# Designing a minibinder for a bacterial EVE domain

The target is a bacterial EVE domain-containing protein, and the sequence used here may be a single domain of it.

Target sequence: MARAHWLVKSEPSTYSWDDLVREGGTRWDGVRNPVARGHLAAMKKGDLVLVYHSGEGKCVVGIARVAREAYPDPTSADGKWTAVDLEPVKPLKRPVTLAEIRGERALGDLPLVRQPRLSVMPVPKAQYERLLDLGNAPARAPRRSGGSVGSGDAGA

The site is made mostly of loops, with some strand. The binder is a 68-residue minibinder that meets it with two helices.

Starting binder: DEKERELRELAEEYRTFFVDISKALERGFRAVESGEATEADIKELRRLERQRKRQDRYMLRELEDILQ

Folding the sequences together gives this model.
């Protein structure tokens, strides 16, 4: 069975990628959007999850993994809401900004772009791989010399 | 219109969250009041307070984005 890929949003001033790494994992709870609930319910242990910093950061910063499949969210009074557990895998070599993602035609139909209020979403494998390519490659400065590099080769 | 729909959906999501978090906080504070709260209960109360503050800040930002 092919491993699925997802993205979750977190406000870094309250729970950042660094917090996730420090704790070695966390309960991902408090989700109260029905569409996001459905996505949590579809996650399988071992699925890979991009962590996106919302708010002022607006960038994908790291890769997590589903450590525990969907279970009743302990903060849900009526038991109808869902949590998963996530654990960190590794940071991206560099953050991939929302602006960069919007500039990629192949990524334009991601819910991250099309549904900005959705905090949990699927990422098709090809788009997941494109995002990783952006984060693993040095930033290209197609119209400005030296934009990504301060070394002597930026002059070319 | 689209903005009205977005505002309505955002408000409902926040209201649902607020009701749940308030009930969870109430349960935790009842344990404190009764003298039965454990260290785990105190940690959960701190976590719930942080989560509520995060959601309040998120909600305000999203409202501002919709309304410009």
């Amino acid at each position: 069975m092919a491993r699925a890929h997802w993205l979750v949003k977190s406000e870094p001033s309250t729970y950042s990628w660094d917090d996730l790494v420090r704790e070695g994992g966390t309960r991902w709870d408090g989700v109260r959007n029905p569409v996001a609930r459905g996505h949590l319910a579809a996650m399988k242990k071992g699925d890979l999850v991009l962590v996106y910093h919302s708010g002022e950061g607006k960038c994908v910063v790291g890769i997590a993994r589903v450590a525990r499949e969907a279970y009743p969210d302990p903060t849900s009074a009526d038991g109808k809401w869902t949590a998963v557990d996530l654990e960190p895998v590794k940071p991206l070599k560099r953050p991939v900004t929302l602006a960069e993602i919007r500039g990629e035609r192949a990524l334009g139909d991601l819910p991250l772009v099309r549904q900005p209020r959705l905090s949990v979403m699927p990422v098709p494998k090809a788009q997941y791989e494109r995002l990783l390519d952006l984060g693993n490659a040095p930033a290209r400065a197609p119209r400005r010399s030296g934009g990504s590099v301060g070394s002597g080769d930026a002059g070319a | 219109d689209e903005k009205e729909r977005e505002l309505r959906e955002l408000a409902e999501e926040y209201r649902t969250f607020f009701v749940d978090i308030s009930k969870a906080l109430e349960r935790g504070f009842r344990a404190v009041e009764s003298g039965e709260a454990t260290e785990a209960d105190i940690k959960e109360l701190r976590r719930l307070e942080r989560q509520r503050k995060r959601q309040d800040r998120y909600m305000l930002r999203e409202l501002e984005d919709i309304l410009q």

All structures and outcomes here are computed, and no statement about binding has been tested by experiment. Each candidate makes changes to the parent, the best binder up to that point, and is compared with it.

## Around target Arg32, Arg117 and Arg27

The first candidate changes glutamate 6 to lysine and glutamate 13 to phenylalanine, both in helix 1. Computed binding drops sharply, and the parent stays. Binder Glu6 grazes target Arg117, while Glu13 lies against target Arg32 and Asn33 and hydrogen bonds to the latter. The candidate cannot be placed reliably, so its contacts are unknown. Removing acids beside target arginines is a plausible cost.

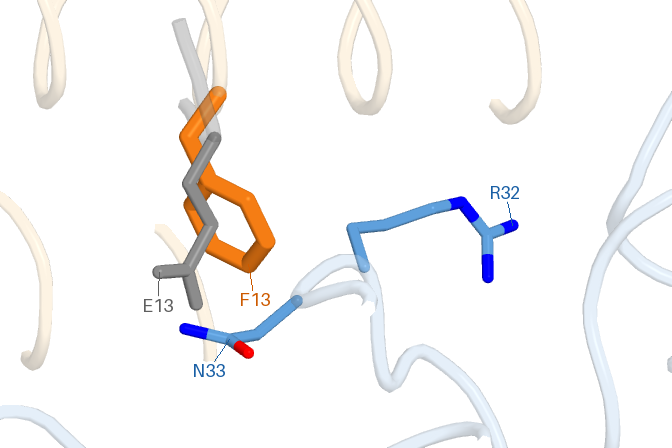
Glutamate 13 to phenylalanine near target Arg32 and Asn33, with the old side chain gray, the new one orange and target residues blue. Throughout, dashed lines are the polar contacts of just the one model drawn; the discussion ignores those that don't recur across predictions.

In helix 2, changing glutamine 55 to arginine and tyrosine 58 to glutamine makes the modelled interaction stronger, and both are carried forward. Position 55 has no lasting contact before or after. Binder Tyr58 hydrogen bonds to the backbone of target Arg117, which Gln58 only brushes, and binder Ile66 also leaves that arginine. Salt bridges appear from binder Glu9 to target Arg117 and from binder Arg57 to target Glu11, and these may explain the gain.

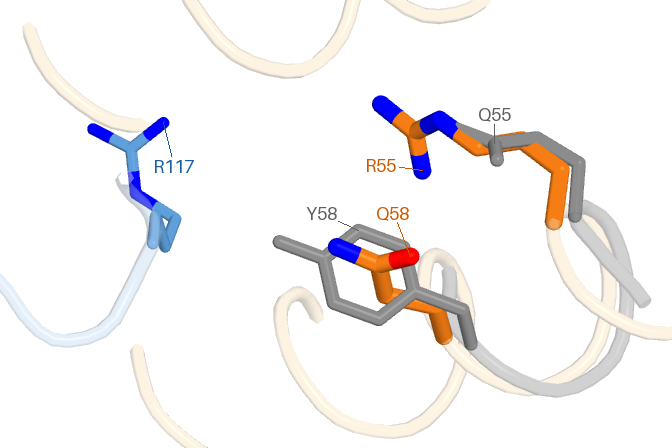
Tyrosine 58 to glutamine and glutamine 55 to arginine, shown with target Arg117.

With glutamate 44 to tyrosine and arginine 57 to lysine, computed binding goes down and the parent is kept. Binder Glu44 forms a salt bridge with target Arg27, whereas tyrosine just skims target Arg27, Pro74 and Thr75. Binder Arg57 pairs with target Glu11 and hydrogen bonds to Ser13, but the shorter lysine holds neither. Either lost charge pair could be responsible.

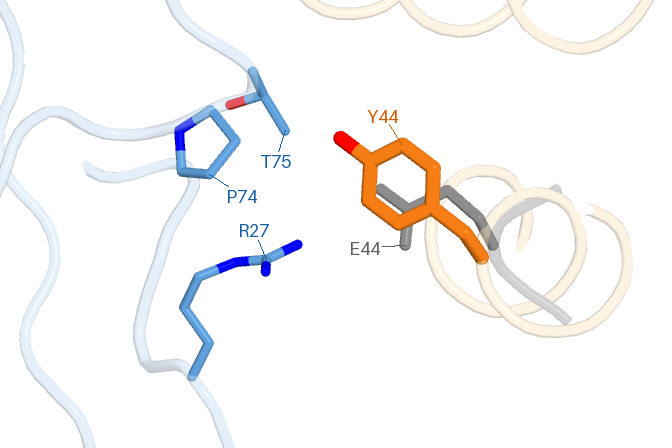
Glutamate 44 to tyrosine beside target Arg27, Pro74 and Thr75.

Next come leucine 10 to valine and arginine 47 to histidine. Computed binding goes up, making this the parent. Binder Val10 settles against target Arg117, which leucine hardly reaches. Binder Arg47 has a salt bridge to target Asp29 and a hydrogen bond to the backbone of Arg27, but sits close to that arginine's positive charge. The mostly neutral His47 rests on both residues and hydrogen bonds to Asp29, probably easing the repulsion.

Elsewhere, binder Asp20 and Ile21 gain contact with target Thr75, and binder Arg50 with target Tyr15. Binder Glu13 loses its hydrogen bond to target Asn33, and binder Arg54 leaves target Glu11.

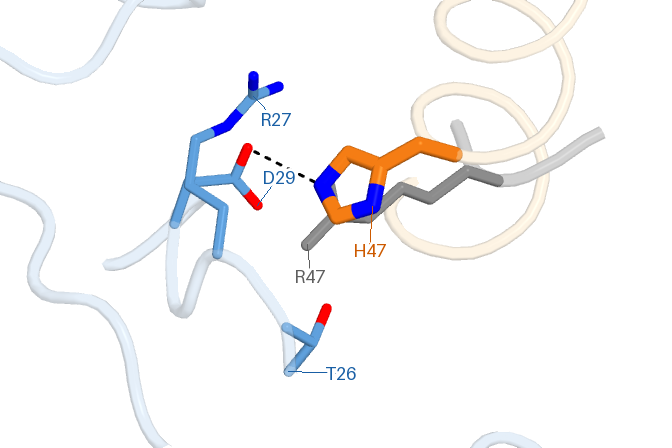
Arginine 47 to histidine among target Thr26, Arg27 and Asp29.

## The end of helix 2 and the binder's periphery

The modelled interaction gets much weaker with glutamate 62 to arginine and isoleucine 66 to valine, and neither is kept. In the parent, Glu62 lies against target Arg117 and Ile66 has no regular partner. No dependable pose emerges for the candidate, though an arginine facing Arg117 would be expected to repel it.

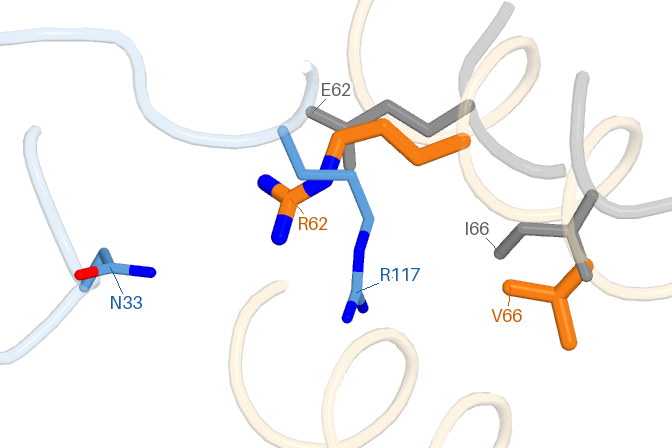
Glutamate 62 to arginine and isoleucine 66 to valine, with target Asn33 and Arg117.

Changing arginine 15 to glutamate in helix 1 and glutamate 49 to isoleucine in helix 2 strengthens the modelled interaction, and both join the parent. Neither position holds a contact with the target before or after. Binder Arg50 gains a hydrogen bond to target Thr26, but the contacts do not otherwise explain the result.

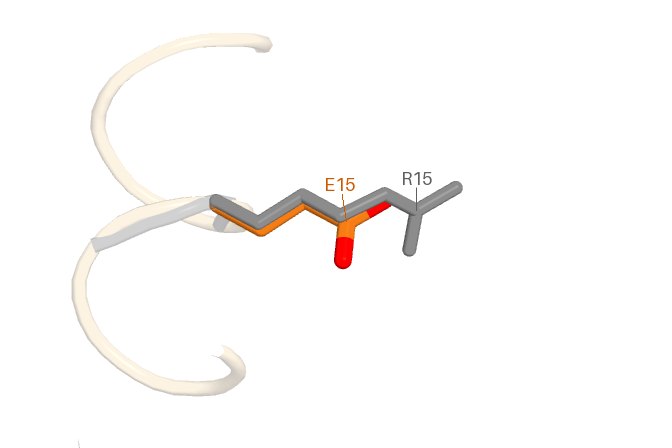
Arginine 15 to glutamate, with no target residue near enough to draw.

## Helix 1 near target Trp81

Threonine 16 to glutamate, together with leucine 25 to isoleucine, sends computed binding far down, so the parent stands. Binder Thr16 rests on target Arg32. Glu16 instead forms a salt bridge with target Lys80 and lies against Trp81 with a hydrogen bond, but comes near the like charge of Asp78. Position 25 stays off the target, and binder Arg57 gains a hydrogen bond to target Ser13 while binder Arg50 loses its bond to target Thr26.

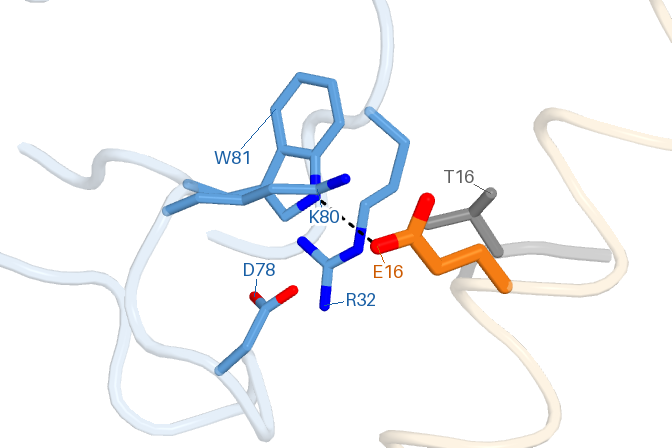
Threonine 16 to glutamate with target Arg32, Asp78, Lys80 and Trp81.

When threonine 16 to glutamate is paired with serine 34 to alanine, computed binding is about level, and the parent is retained. Binder Glu16 again reaches target Lys80 and Trp81, now without the close approach to Asp78. Position 34 makes no lasting contact, and binder Glu13 regains its bond to target Asn33. Glu16 therefore seems tolerable. The previous drop may reflect Ile25, whose branched side chain suits a helix less well, or the approach to Asp78.

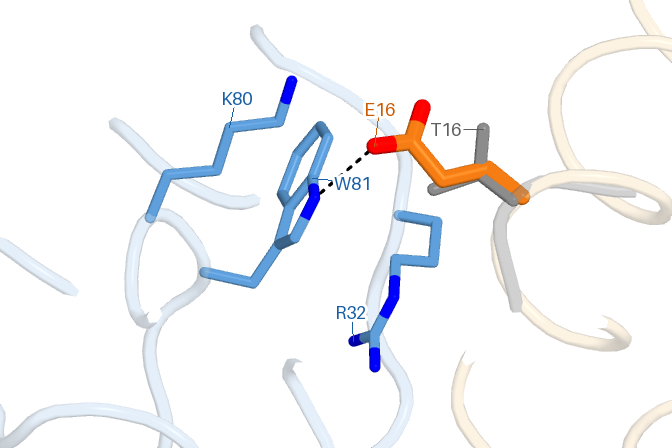
Threonine 16 to glutamate with target Arg32, Lys80 and Trp81.

## Facing target Asn33, Glu11 and Arg117

Another candidate takes glutamate 13 to serine and arginine 57 to leucine, and its modelled interaction is far weaker. It is set aside. Binder Ser13 hydrogen bonds to the backbone of target Arg32 but lacks glutamate's broader contact with Arg32 and Asn33. Binder Leu57 still touches target Glu11, without the salt bridge or the contact with Thr14. Binder Val10 and Thr16 also lose their partners, suggesting a wider loosening.

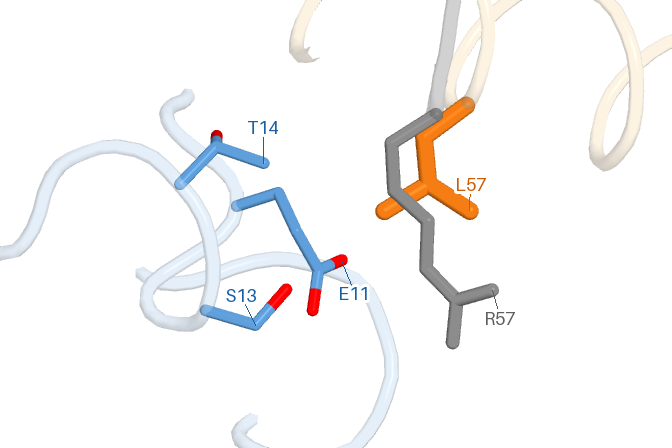
Arginine 57 to leucine beside target Glu11, Ser13 and Thr14.

Computed binding falls with glutamate 9 to glutamine and glutamate 62 to isoleucine, leaving the parent in place. Binder Gln9 gives up the salt bridge to target Arg117 and only grazes target Asn33. Binder Ile62 lies against Arg117 as glutamate does, and binder Glu6 picks up a salt bridge there. Even so, the net loss of negative charge near that arginine may be the cost.

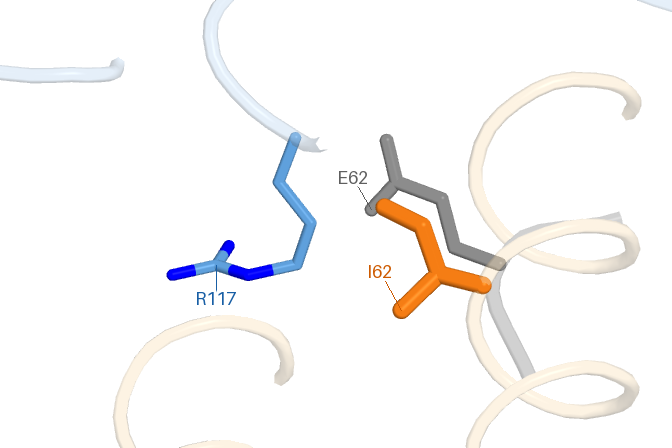
Glutamate 62 to isoleucine next to target Arg117.

Glutamate 9 to proline and arginine 61 to histidine weaken the modelled interaction greatly and are dropped. Binder Pro9 loses the salt bridge to target Arg117, and proline tends to disrupt a helix. Binder Arg61 pairs with target Glu11 and rests on Gly55, while histidine scarcely reaches Glu11. Binder Val10 also leaves target Arg117, and binder Arg54 loses a hydrogen bond to target Ser10.

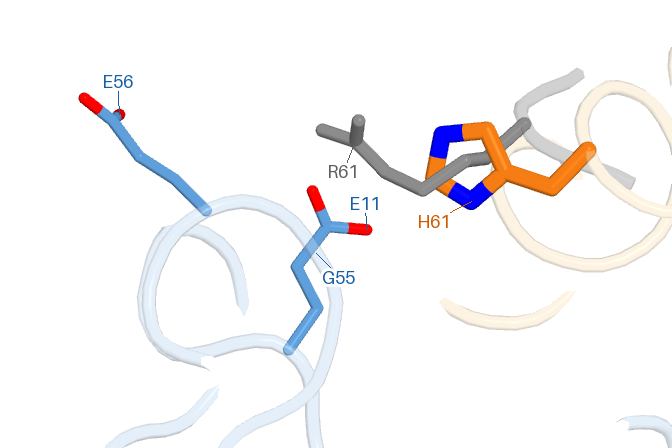
Arginine 61 to histidine near target Glu11, Gly55 and Glu56.

Changing glutamate 13 to aspartate and glutamine 51 to asparagine lowers computed binding steeply, and the parent remains. Each side chain is shorter by one carbon. Binder Asp13 hydrogen bonds to target Asn33 but no longer lies on Arg32. Binder Asn51 keeps a hydrogen bond to target Asp29, while losing glutamine's backbone bond and close fit there. Binder Glu9 and Val10 leave target Arg117 as binder Glu6 takes over. Reach appears to matter at one or both changed positions.

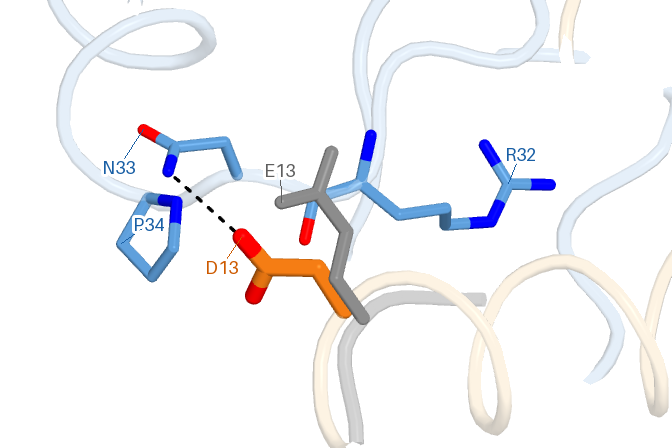
Glutamate 13 to aspartate with target Arg32, Asn33 and Pro34.

## Along target residues 23 to 32 and back to Arg117

With histidine 47 to tryptophan and arginine 57 to histidine, the modelled interaction becomes much weaker, so neither is adopted. Binder Trp47 keeps histidine's contacts and adds target Tyr15. Binder His57 still touches target Glu11 and Thr14, but a hydrogen bond replaces the salt bridge. Binder Arg50 trades its bond to target Thr26 for a salt bridge to Asp19, and binder Gln51 loses its bond to the backbone of target Asp29. The large ring may displace its neighbours, although the lost charge at 57 could matter as much.

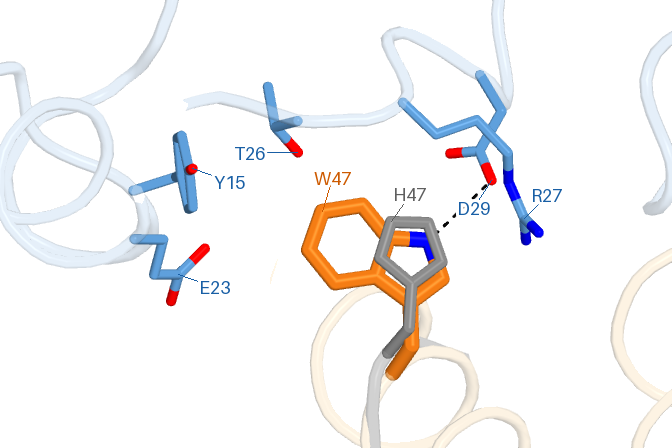
Histidine 47 to tryptophan among target Tyr15, Glu23, Thr26, Arg27 and Asp29.

Aspartate 20 to valine plus glutamate 62 to valine brings a large fall in computed binding, and the parent is unchanged. Binder Asp20 forms a salt bridge with target Arg32, hydrogen bonds to the backbone of Ala77 and rests against Thr75 and Ser76. Binder Glu62 adjoins target Arg117. The candidate's position is uncertain, but a valine side chain can supply neither charge nor hydrogen bonds.

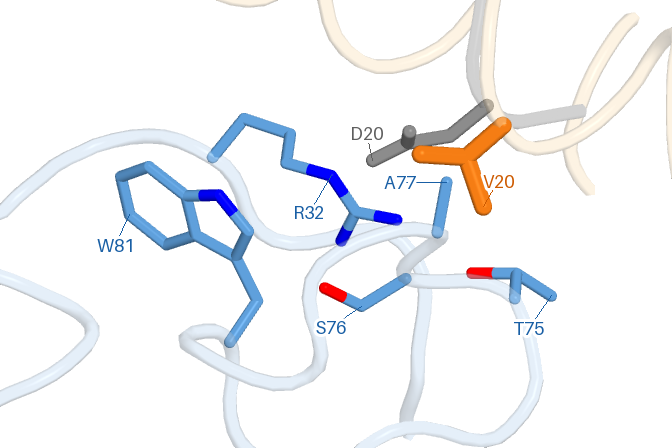
Aspartate 20 to valine, drawn in the parent's pose with target Arg32, Thr75, Ser76, Ala77 and Trp81.

For glutamate 9 to arginine and arginine 50 to glutamate, computed binding goes down heavily, and both are discarded. In the parent, Glu9 pairs with target Arg117, while Arg50 pairs with target Glu23, hydrogen bonds to Thr26 and lies on Tyr15. No convincing complex is predicted, plausibly because each reversal sets like charges face to face.

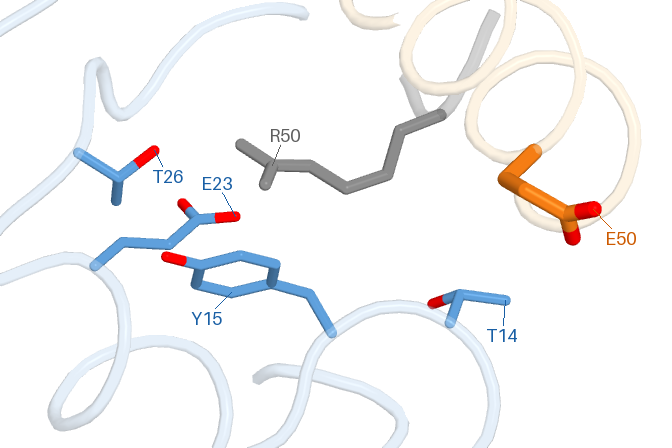
Arginine 50 to glutamate near target Thr14, Tyr15, Glu23 and Thr26.

Leucine 48 to lysine with glutamate 62 to alanine leaves the modelled interaction far weaker, and the parent holds. Binder Leu48 lightly contacts target Arg27 and Thr75, so lysine could bring a positive charge toward Arg27. Alanine at 62 removes the acid beside target Arg117. With no reliable pose, both explanations are tentative.

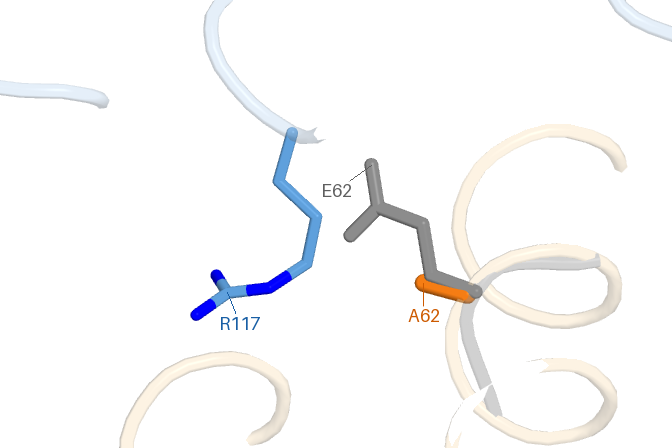
Glutamate 62 to alanine, drawn in the parent's pose with target Arg117.

## The resulting complex

The best design overall is the parent carrying Val10, Glu15, His47, Ile49, Arg55 and Gln58.

Final binder: DEKERELREVAEEYETFFVDISKALERGFRAVESGEATEADIKELRHLIRQRKRRDRQMLRELEDILQ

Its computed binding is far above that of the start, and its interface is predicted with confidence. In this model, binder Arg55 also hydrogen bonds to the backbone of target Gly30.

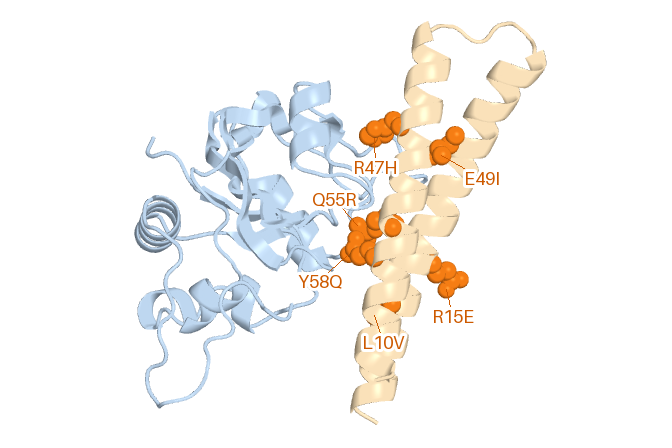
The whole final complex, with the target pale blue, the binder pale orange and side chains that differ from the start as orange spheres.

## What the target wants

The predictions favor matched charges, though all changes came in pairs and individual roles are inferred. The target's arginines suit binder acids: Glu9 and Glu62 by Arg117, Glu13 and Asp20 by Arg32, and Glu44 by Arg27. The target's acids suit long binder arginines: Arg57 and Arg61 for Glu11, and Arg50 for Glu23.

At target Asp29, the models favor a compact histidine at binder position 47 and a full-length glutamine at 51. Binder Val10, Phe17 and Ile21 add nonpolar contact with target Arg117, Gly30 and Arg32, and Thr75 respectively, while binder Arg54 lies along target Thr14, Tyr15 and Trp28.

The predictions argue against reversing or removing these charges, shortening the polar side chains, or putting proline in helix 1. Extra contacts, such as those of Glu16 or Trp47, do not guarantee a stronger modelled interaction.